The target was a PadR family transcriptional regulator from Micrococcus terreus, possibly a single domain of the full protein. Its binding site spanned helices, strands and loops, and was rich in tyrosine, glycine and arginine.

Target sequence: MGSAAGQQWPAAWSRTALPTAILAVLRGGPRHGYRLATELEGRGFGRPRGGSLYPLLGRLEEDGLIASTWEPGQTGPGRRTYRLTAQGTAQLAQERAQWAALVTALTADAATEHDDGPVTTGAQGEGP

The starting design was a 64-residue minibinder: PPLSPRARRLFRYYKRLFEYLARNGPDSPEIRFLFEMLVDAYREGKDGDVLEIIREFAEVLRRQ

In silico complex, binder last:
């Protein structure tokens, strides 16, 4: 586990992929917010601040991708447990396929052209 | 490993502060979420996380 920095990926990538990563953690079962944050750190996303994580969980729940239940505490305050919905499971599968396709696109070499020098990269609106 | 005495003292202080705010302040779901994280870190004995979450808690309070 590479937790020394807690952040294995560039910050911009982490922010963009964080919603998919949350769904991926919850595919392994329900989690409290702290456990979610810890598991995201273990996956190289750093431990997101609660002020960032809370609104994102709210949006995922509003979109129907996760659900939460309140568990009252026996000897202390209660806590909220988050879990994937069926819609969230389907969304995760779709996002995983898209992320894999993106990695393939990023890692495919361009054809070599020996008369041009640098390959022309001026095309606008390349997919995805 | 057990929490440091400092982490235990700060946890008790912020627990009382949260309880005061829950009775006497405006509802703040962000504060409640941070407190839930704090309690979980404390229960798991994660000294560094307890202290870090306390810093986040204090930062949010300063914005109010």
């Amino acid at each position: 586990m590479g937790s020394a920095a807690g952040q294995q990926w560039p910050a911009a990538w982490s922010r963009t992929a964080l919603p998919t990563a949350i769904l991926a953690v919850l595919r392994g079962g329900p989690r409290h917010g702290y456990r979610l944050a810890t598991e995201l750190e273990g996956r190289g996303f750093g431990r997101p601040r609660g002020g960032s994580l809370y609104p994102l969980l709210g949006r995922l729940e509003e979109d129907g991708l996760i659900a939460s239940t309140w568990e009252p505490g026996q000897t202390g305050p209660g806590r909220r447990t988050y879990r994937l919905t069926a819609q969230g499971t389907a969304q995760l599968a779709q996002e995983r396929a898209q992320w894999a396709a993106l990695v393939t696109a990023l890692t495919a070499d361009a054809a070599t052209e020996h008369d041009d020098g640098p390959v022309t990269t001026g095309a606008q609106g390349e997919g995805p | 490993p057990p929490l440091s005495p400092r982490a235990r003292r700060l946890f008790r202080y912020y627990k009382r502060l949260f309880e005061y705010l829950a009775r006497n302040g405006p509802d703040s779901p962000e504060i409640r979420f941070l407190f839930e994280m704090l309690v979980d870190a404390y229960r798991e004995g994660k000294d560094g996380d307890v202290l870090e979450i306390i810093r986040e808690f204090a930062e949010v309070l300063r914005r109010q």

The binder met the target with its second and third helices. All structures and binding effects described here were predicted by computation, and none was measured experimentally. Each variant was made from, and compared with, the best design so far, called the current lead.

## Variant 1: F33R+E56D

Computed binding went down sharply with F33R+E56D. In the starting design, F33 on binder helix 2 sat in a pocket lined by target G33, G50, L53, Y54, L57 and Y82, while E56 on helix 3 hydrogen-bonded to the backbone of target G50. The variant could not be placed reliably. A charged arginine probably suited the largely nonpolar pocket poorly, and aspartate may have been too short to reach the backbone.

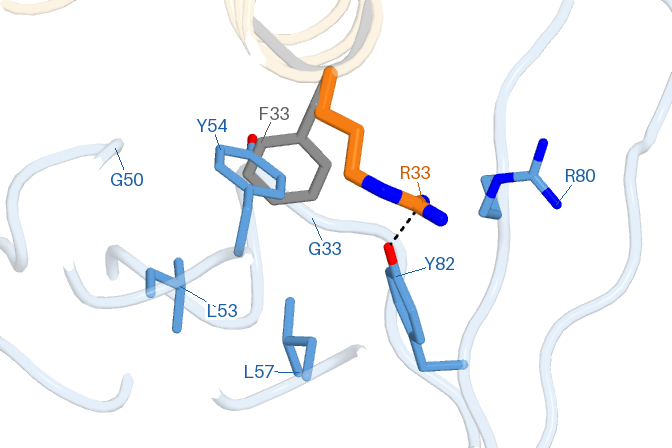
F33R is shown with the old side chain in gray, the new one in orange, and target residues including L53, Y54, L57 and Y82 in blue. Each close-up shows one of several predicted models, with close polar atoms joined by dashes; only those that persist from model to model count as bonds in the text.

## Variant 2: E30Y+E56S

E30Y+E56S was predicted to be strongly deleterious. The new tyrosine on helix 2 lay against target G50, G51 and Y54 and hydrogen-bonded to the G51 backbone. Serine, however, gave up the hold of E56 on target R49 and G50, and binder E52 lost its salt bridge to target R47. These losses may have outweighed the new packing.

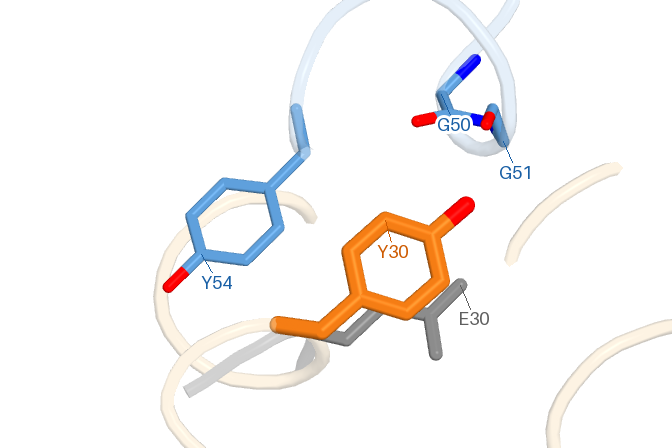
E30Y is shown beside target G50, G51 and Y54.

## Variant 3: D40N+D49N

With D40N+D49N, computed binding went down steeply. Both asparagines still touched target Y34, but neutral amides cannot form salt bridges, so binder position 40 on helix 2 lost target R79 and position 49 on helix 3 lost target R47. Binder E52 also left R47. Which edit mattered more was unresolved.

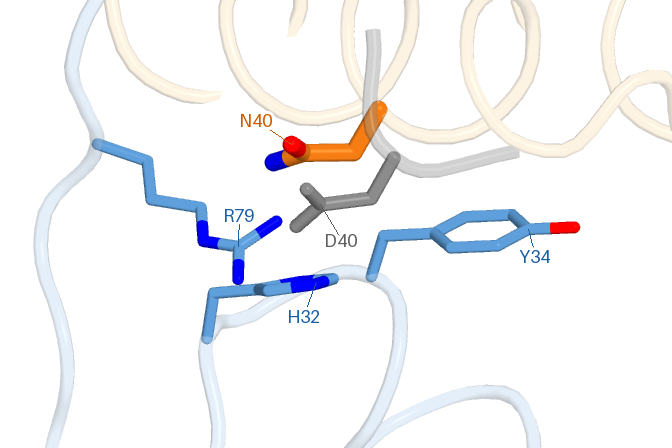
D40N is shown with target H32, Y34 and R79.

## Variant 4: F33Y+E52K

The pair F33Y+E52K was predicted to be severely damaging, and no dependable complex emerged. Tyrosine may have pushed a hydroxyl into the target pocket without a suitable partner. Lysine reversed the charge that had paired with target R47, so repulsion was another possible cause.

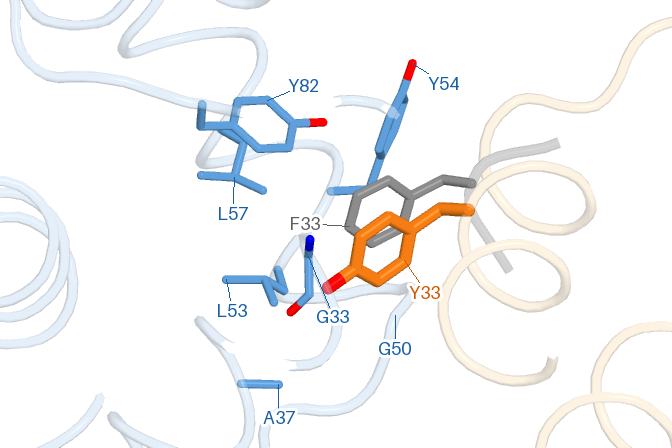
F33Y is shown among target residues including G33, L53, Y54, L57 and Y82.

## Variant 5: L34I+I53L

Computed binding went up with L34I+I53L, which became the current lead. On binder helix 2, I34 rested on target G50 as leucine had. On helix 3, binder L53 kept the contact with target Y34 and also reached R47. Elsewhere, binder E30 settled against target Y54, and binder E36 gained a hydrogen bond to the target R80 backbone. Changing the branching of these hydrophobic side chains probably refined the fit, though neither edit could be credited alone.

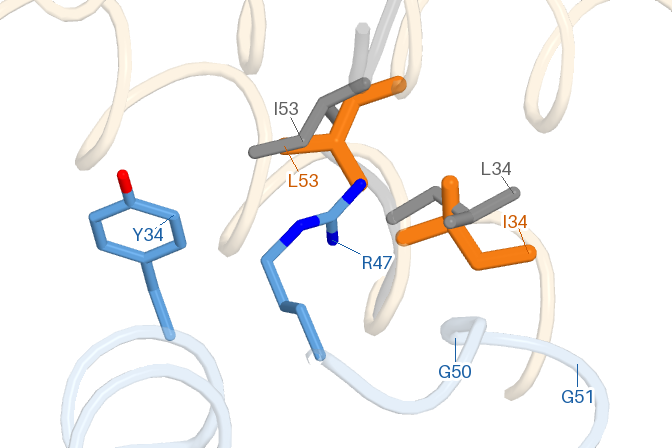
L34I+I53L is shown with target Y34, R47, G50 and G51.

## Variant 6: K46H+E56R

K46H+E56R was predicted to be highly deleterious. The histidine, in a binder loop, made closer contact with target Y34. Arginine, however, kept none of the interactions of E56: the salt bridge to target R47, the packing against R49 and the hydrogen bond to G50. A positive charge was probably unwelcome beside these target arginines.

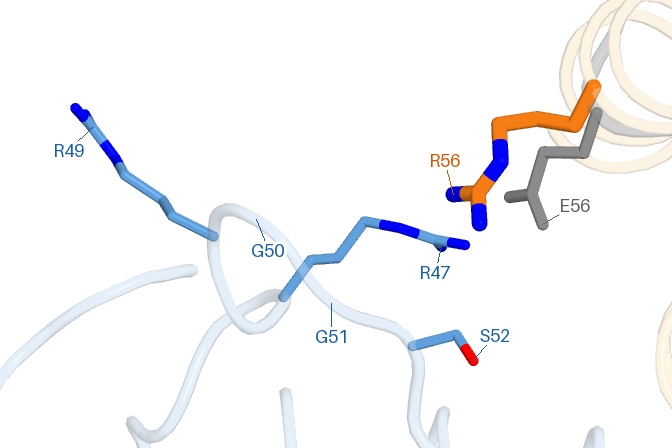
E56R is shown near target R47, R49 and G50.

## Variant 7: P1G+A22R

P1G+A22R was predicted to be neutral, and the current lead was kept. Neither the binder's N-terminus nor position 22 on helix 1 engaged the target steadily, before or after, which plausibly explained the tolerance.

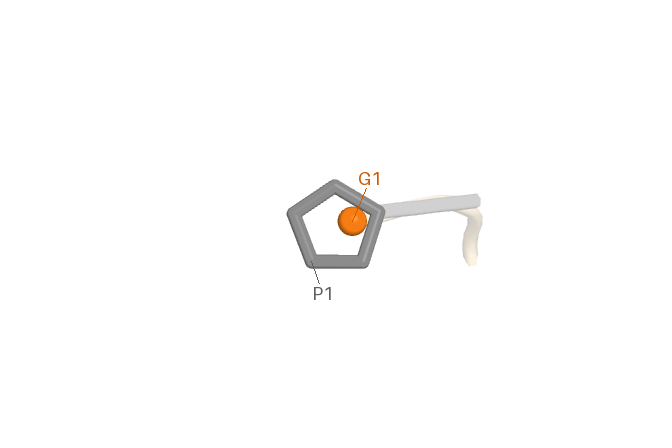
P1G is shown with no target residue close enough to draw.

## Variant 8: R43V+D49W

Computed binding went down greatly with R43V+D49W, and the binder's placement became uncertain. Valine removed a positive charge from helix 2 near target R79, seemingly a harmless change. Tryptophan was the likelier cause, since it put a bulky ring where binder D49 had hydrogen-bonded to target Y34 and paired with R47.

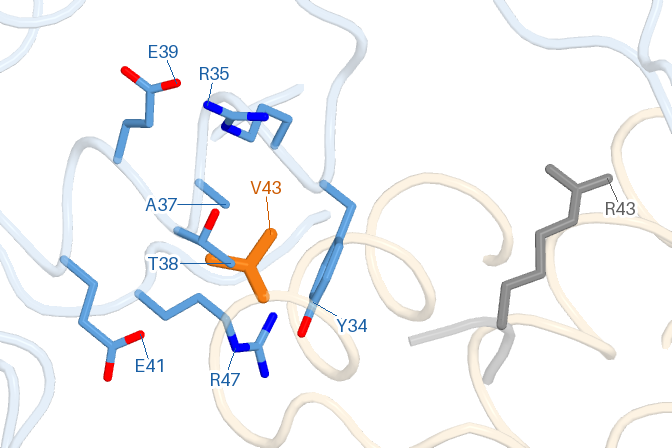
R43V is laid onto the earlier design's pose, with target residues including Y34, R35 and T38.

## Variant 9: P29F+F33G

P29F+F33G was predicted to be very damaging. Phenylalanine at binder position 29, on helix 2, touched target Y54 as proline had. Glycine at binder position 33 only grazed Y54 and left the pocket empty. A ring one helical turn away apparently could not replace the one inside it.

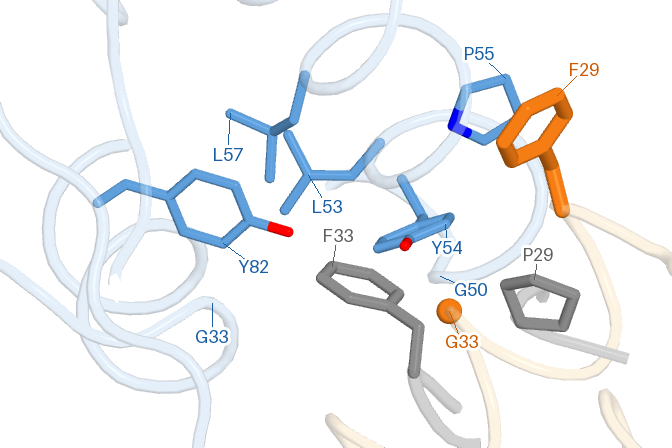
P29F+F33G is shown with target residues including L53, Y54, L57 and Y82.

## Variant 10: P29I+I34Q

For P29I+I34Q, computed binding went far down. Binder I29 retained contact with target Y54, but Q34 merely brushed target G50 and G51, and binder E59 lost its salt bridge to target R49. Flexible, polar glutamine may have covered the glycine surface less well than leucine or isoleucine, although losing the proline could also have mattered.

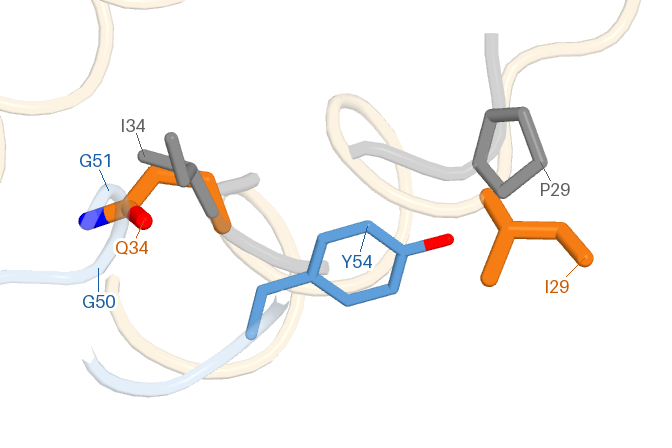
P29I+I34Q is shown beside target G50, G51 and Y54.

## Variant 11: E44I+D49E

The combination E44I+D49E was predicted to be strongly deleterious and gave no trustworthy bound structure. Binder E44, on helix 2, and D49 had both lain against target Y34. Glutamate preserved the charge at position 49, so either its extra length or the hydrophobic replacement at 44 may have upset this arrangement.

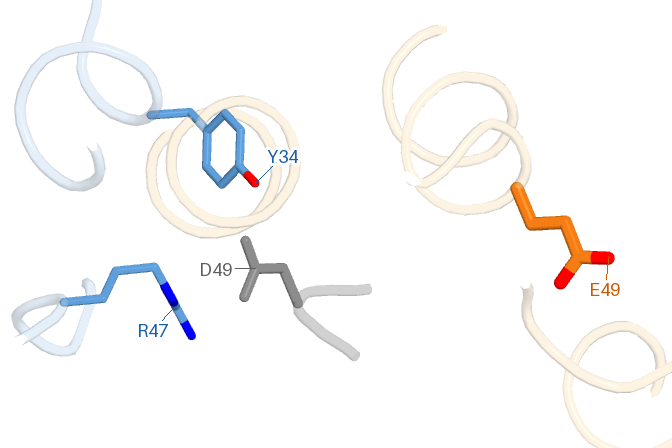
D49E is laid onto the earlier design's pose beside target Y34 and R47.

## Variant 12: R43E+L53I

R43E+L53I left computed binding about level and was not carried forward. Binder E43 turned a like-charge encounter with target R79 into a salt bridge. Meanwhile, the restored isoleucine no longer reached target R47, and binder V39 lost contact with target P77. Gains and losses may have cancelled.

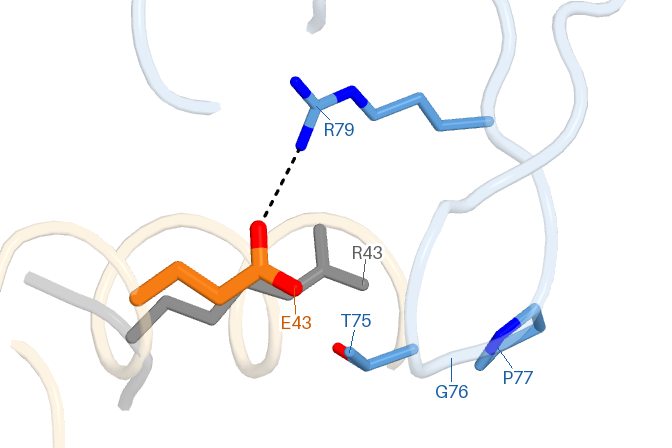
R43E is shown with target T75, G76, P77 and R79.

## Variant 13: F35W+D40A

F35W+D40A was predicted to be advantageous and became the current lead. The contacts did not explain this. On helix 2, neither ring at binder position 35 touched the target consistently, while A40 kept target Y34 but surrendered a hydrogen bond to H32 and the salt bridge to R79. Alanine may have stabilized the helix or avoided the cost of partly burying a charge.

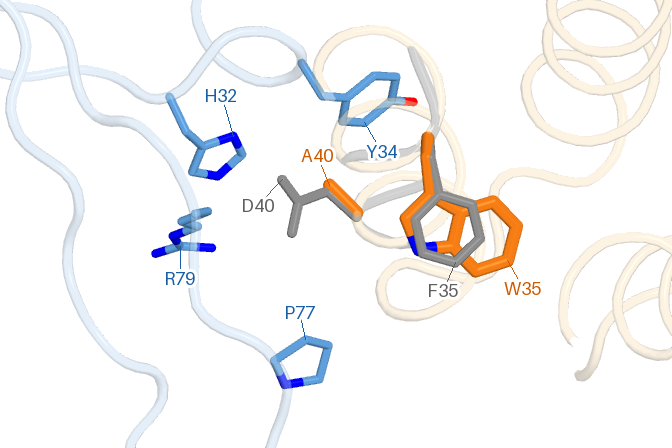
F35W+D40A is shown with target H32, Y34, P77 and R79.

## Variant 14: P29L+R32M

Computed binding went down with P29L+R32M, both on helix 2. Leucine made fuller contact with target Y54 than proline had, but methionine lost the packing of binder R32 against target W70. Arginine often pairs well with aromatic rings, so that loss may have counted. Alternatively, proline may have helped shape the helix, since every variant replacing it fared worse, though always alongside another edit.

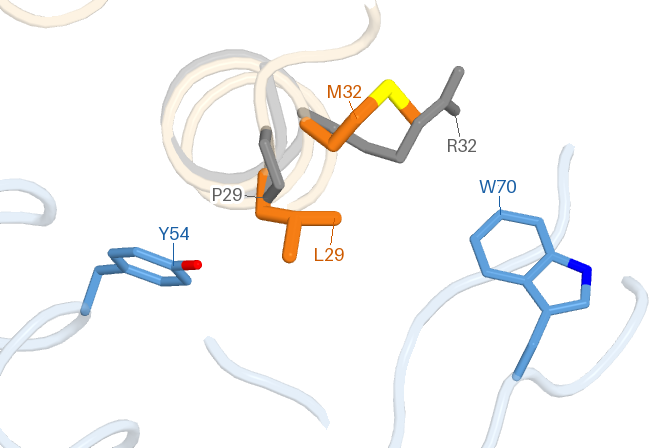
P29L+R32M is shown beside target Y54 and W70.

## Variant 15: P26K+R43E

P26K+R43E was predicted to be beneficial and took over as the current lead. Binder K26, in a loop, made no lasting target contact. E43 formed a salt bridge with target R79, whereas arginine had only skimmed target G76 and P77. Unlike in variant 12, binder L53 was retained and D40 was gone, perhaps making this bridge more valuable. A contribution from P26K could not be excluded.

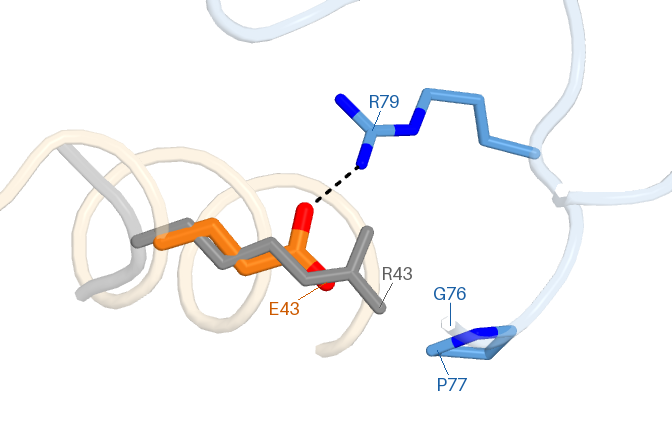
R43E is shown near target G76, P77 and R79.

## Variant 16: I31V+W35Y

I31V+W35Y was predicted to be tolerated, with too little change to displace the current lead. On helix 2, binder position 31 stayed out of the interface and Y35 only brushed target P77. These conservative edits probably lay too far toward the periphery to matter.

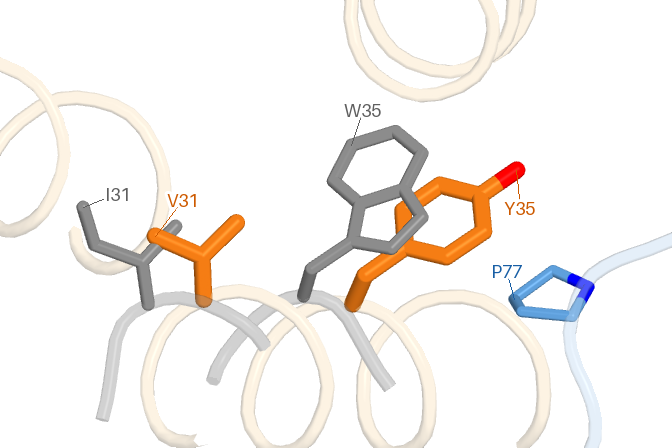
I31V+W35Y is shown with target P77.

## Variant 17: N24H+G45E

With N24H+G45E, computed binding went down drastically, and no clear binding mode remained. Neither binder N24, on helix 1, nor G45, in a loop, had steadily touched the target, so contacts offered no explanation. Glycine may have allowed a turn between helices 2 and 3 that glutamate could not.

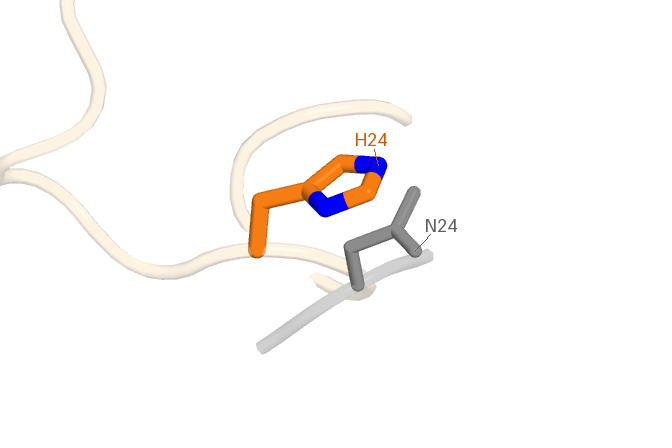
N24H is laid onto the earlier design's pose, with no target residue near enough to draw.

## The resulting design

The best design was variant 15, carrying P26K+L34I+F35W+D40A+R43E+I53L. Its computed binding was far above that of the start, and its interface was predicted with confidence.

Final sequence: PPLSPRARRLFRYYKRLFEYLARNGKDSPEIRFIWEMLVAAYEEGKDGDVLELIREFAEVLRRQ

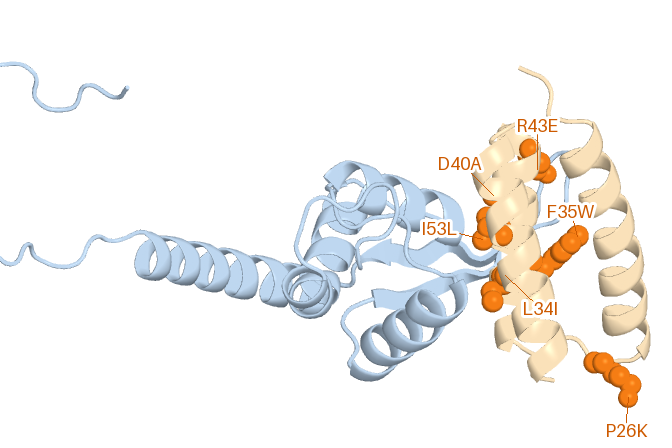
The whole final complex is shown with the target in pale blue, the binder in pale orange and the side chains that differ from the start as orange spheres.

The predictions favored a binder built around two packing sites. At the first, binder F33 filled the pocket beside target L53, Y54, L57 and Y82, while an aliphatic side chain at binder position 34 covered target G50. At the second, binder M37, A40, A41, E44, D49 and L53 surrounded target Y34, with a small alanine sufficient at 40 and aspartate preferred at 49.

Around these sites, the predictions favored acidic side chains facing the target's arginines: binder E43 with R79, E44 with R35, D49 and E56 with R47, and E59 with R49. Glutamates at binder positions 36 and 56 also reached the target backbone.

Because edits came in pairs, the cautions were inferences. The predictions argued against replacing binder F33, shortening E56 or reversing its charge, neutralizing or enlarging D49, making position 34 polar, and removing P29 or G45.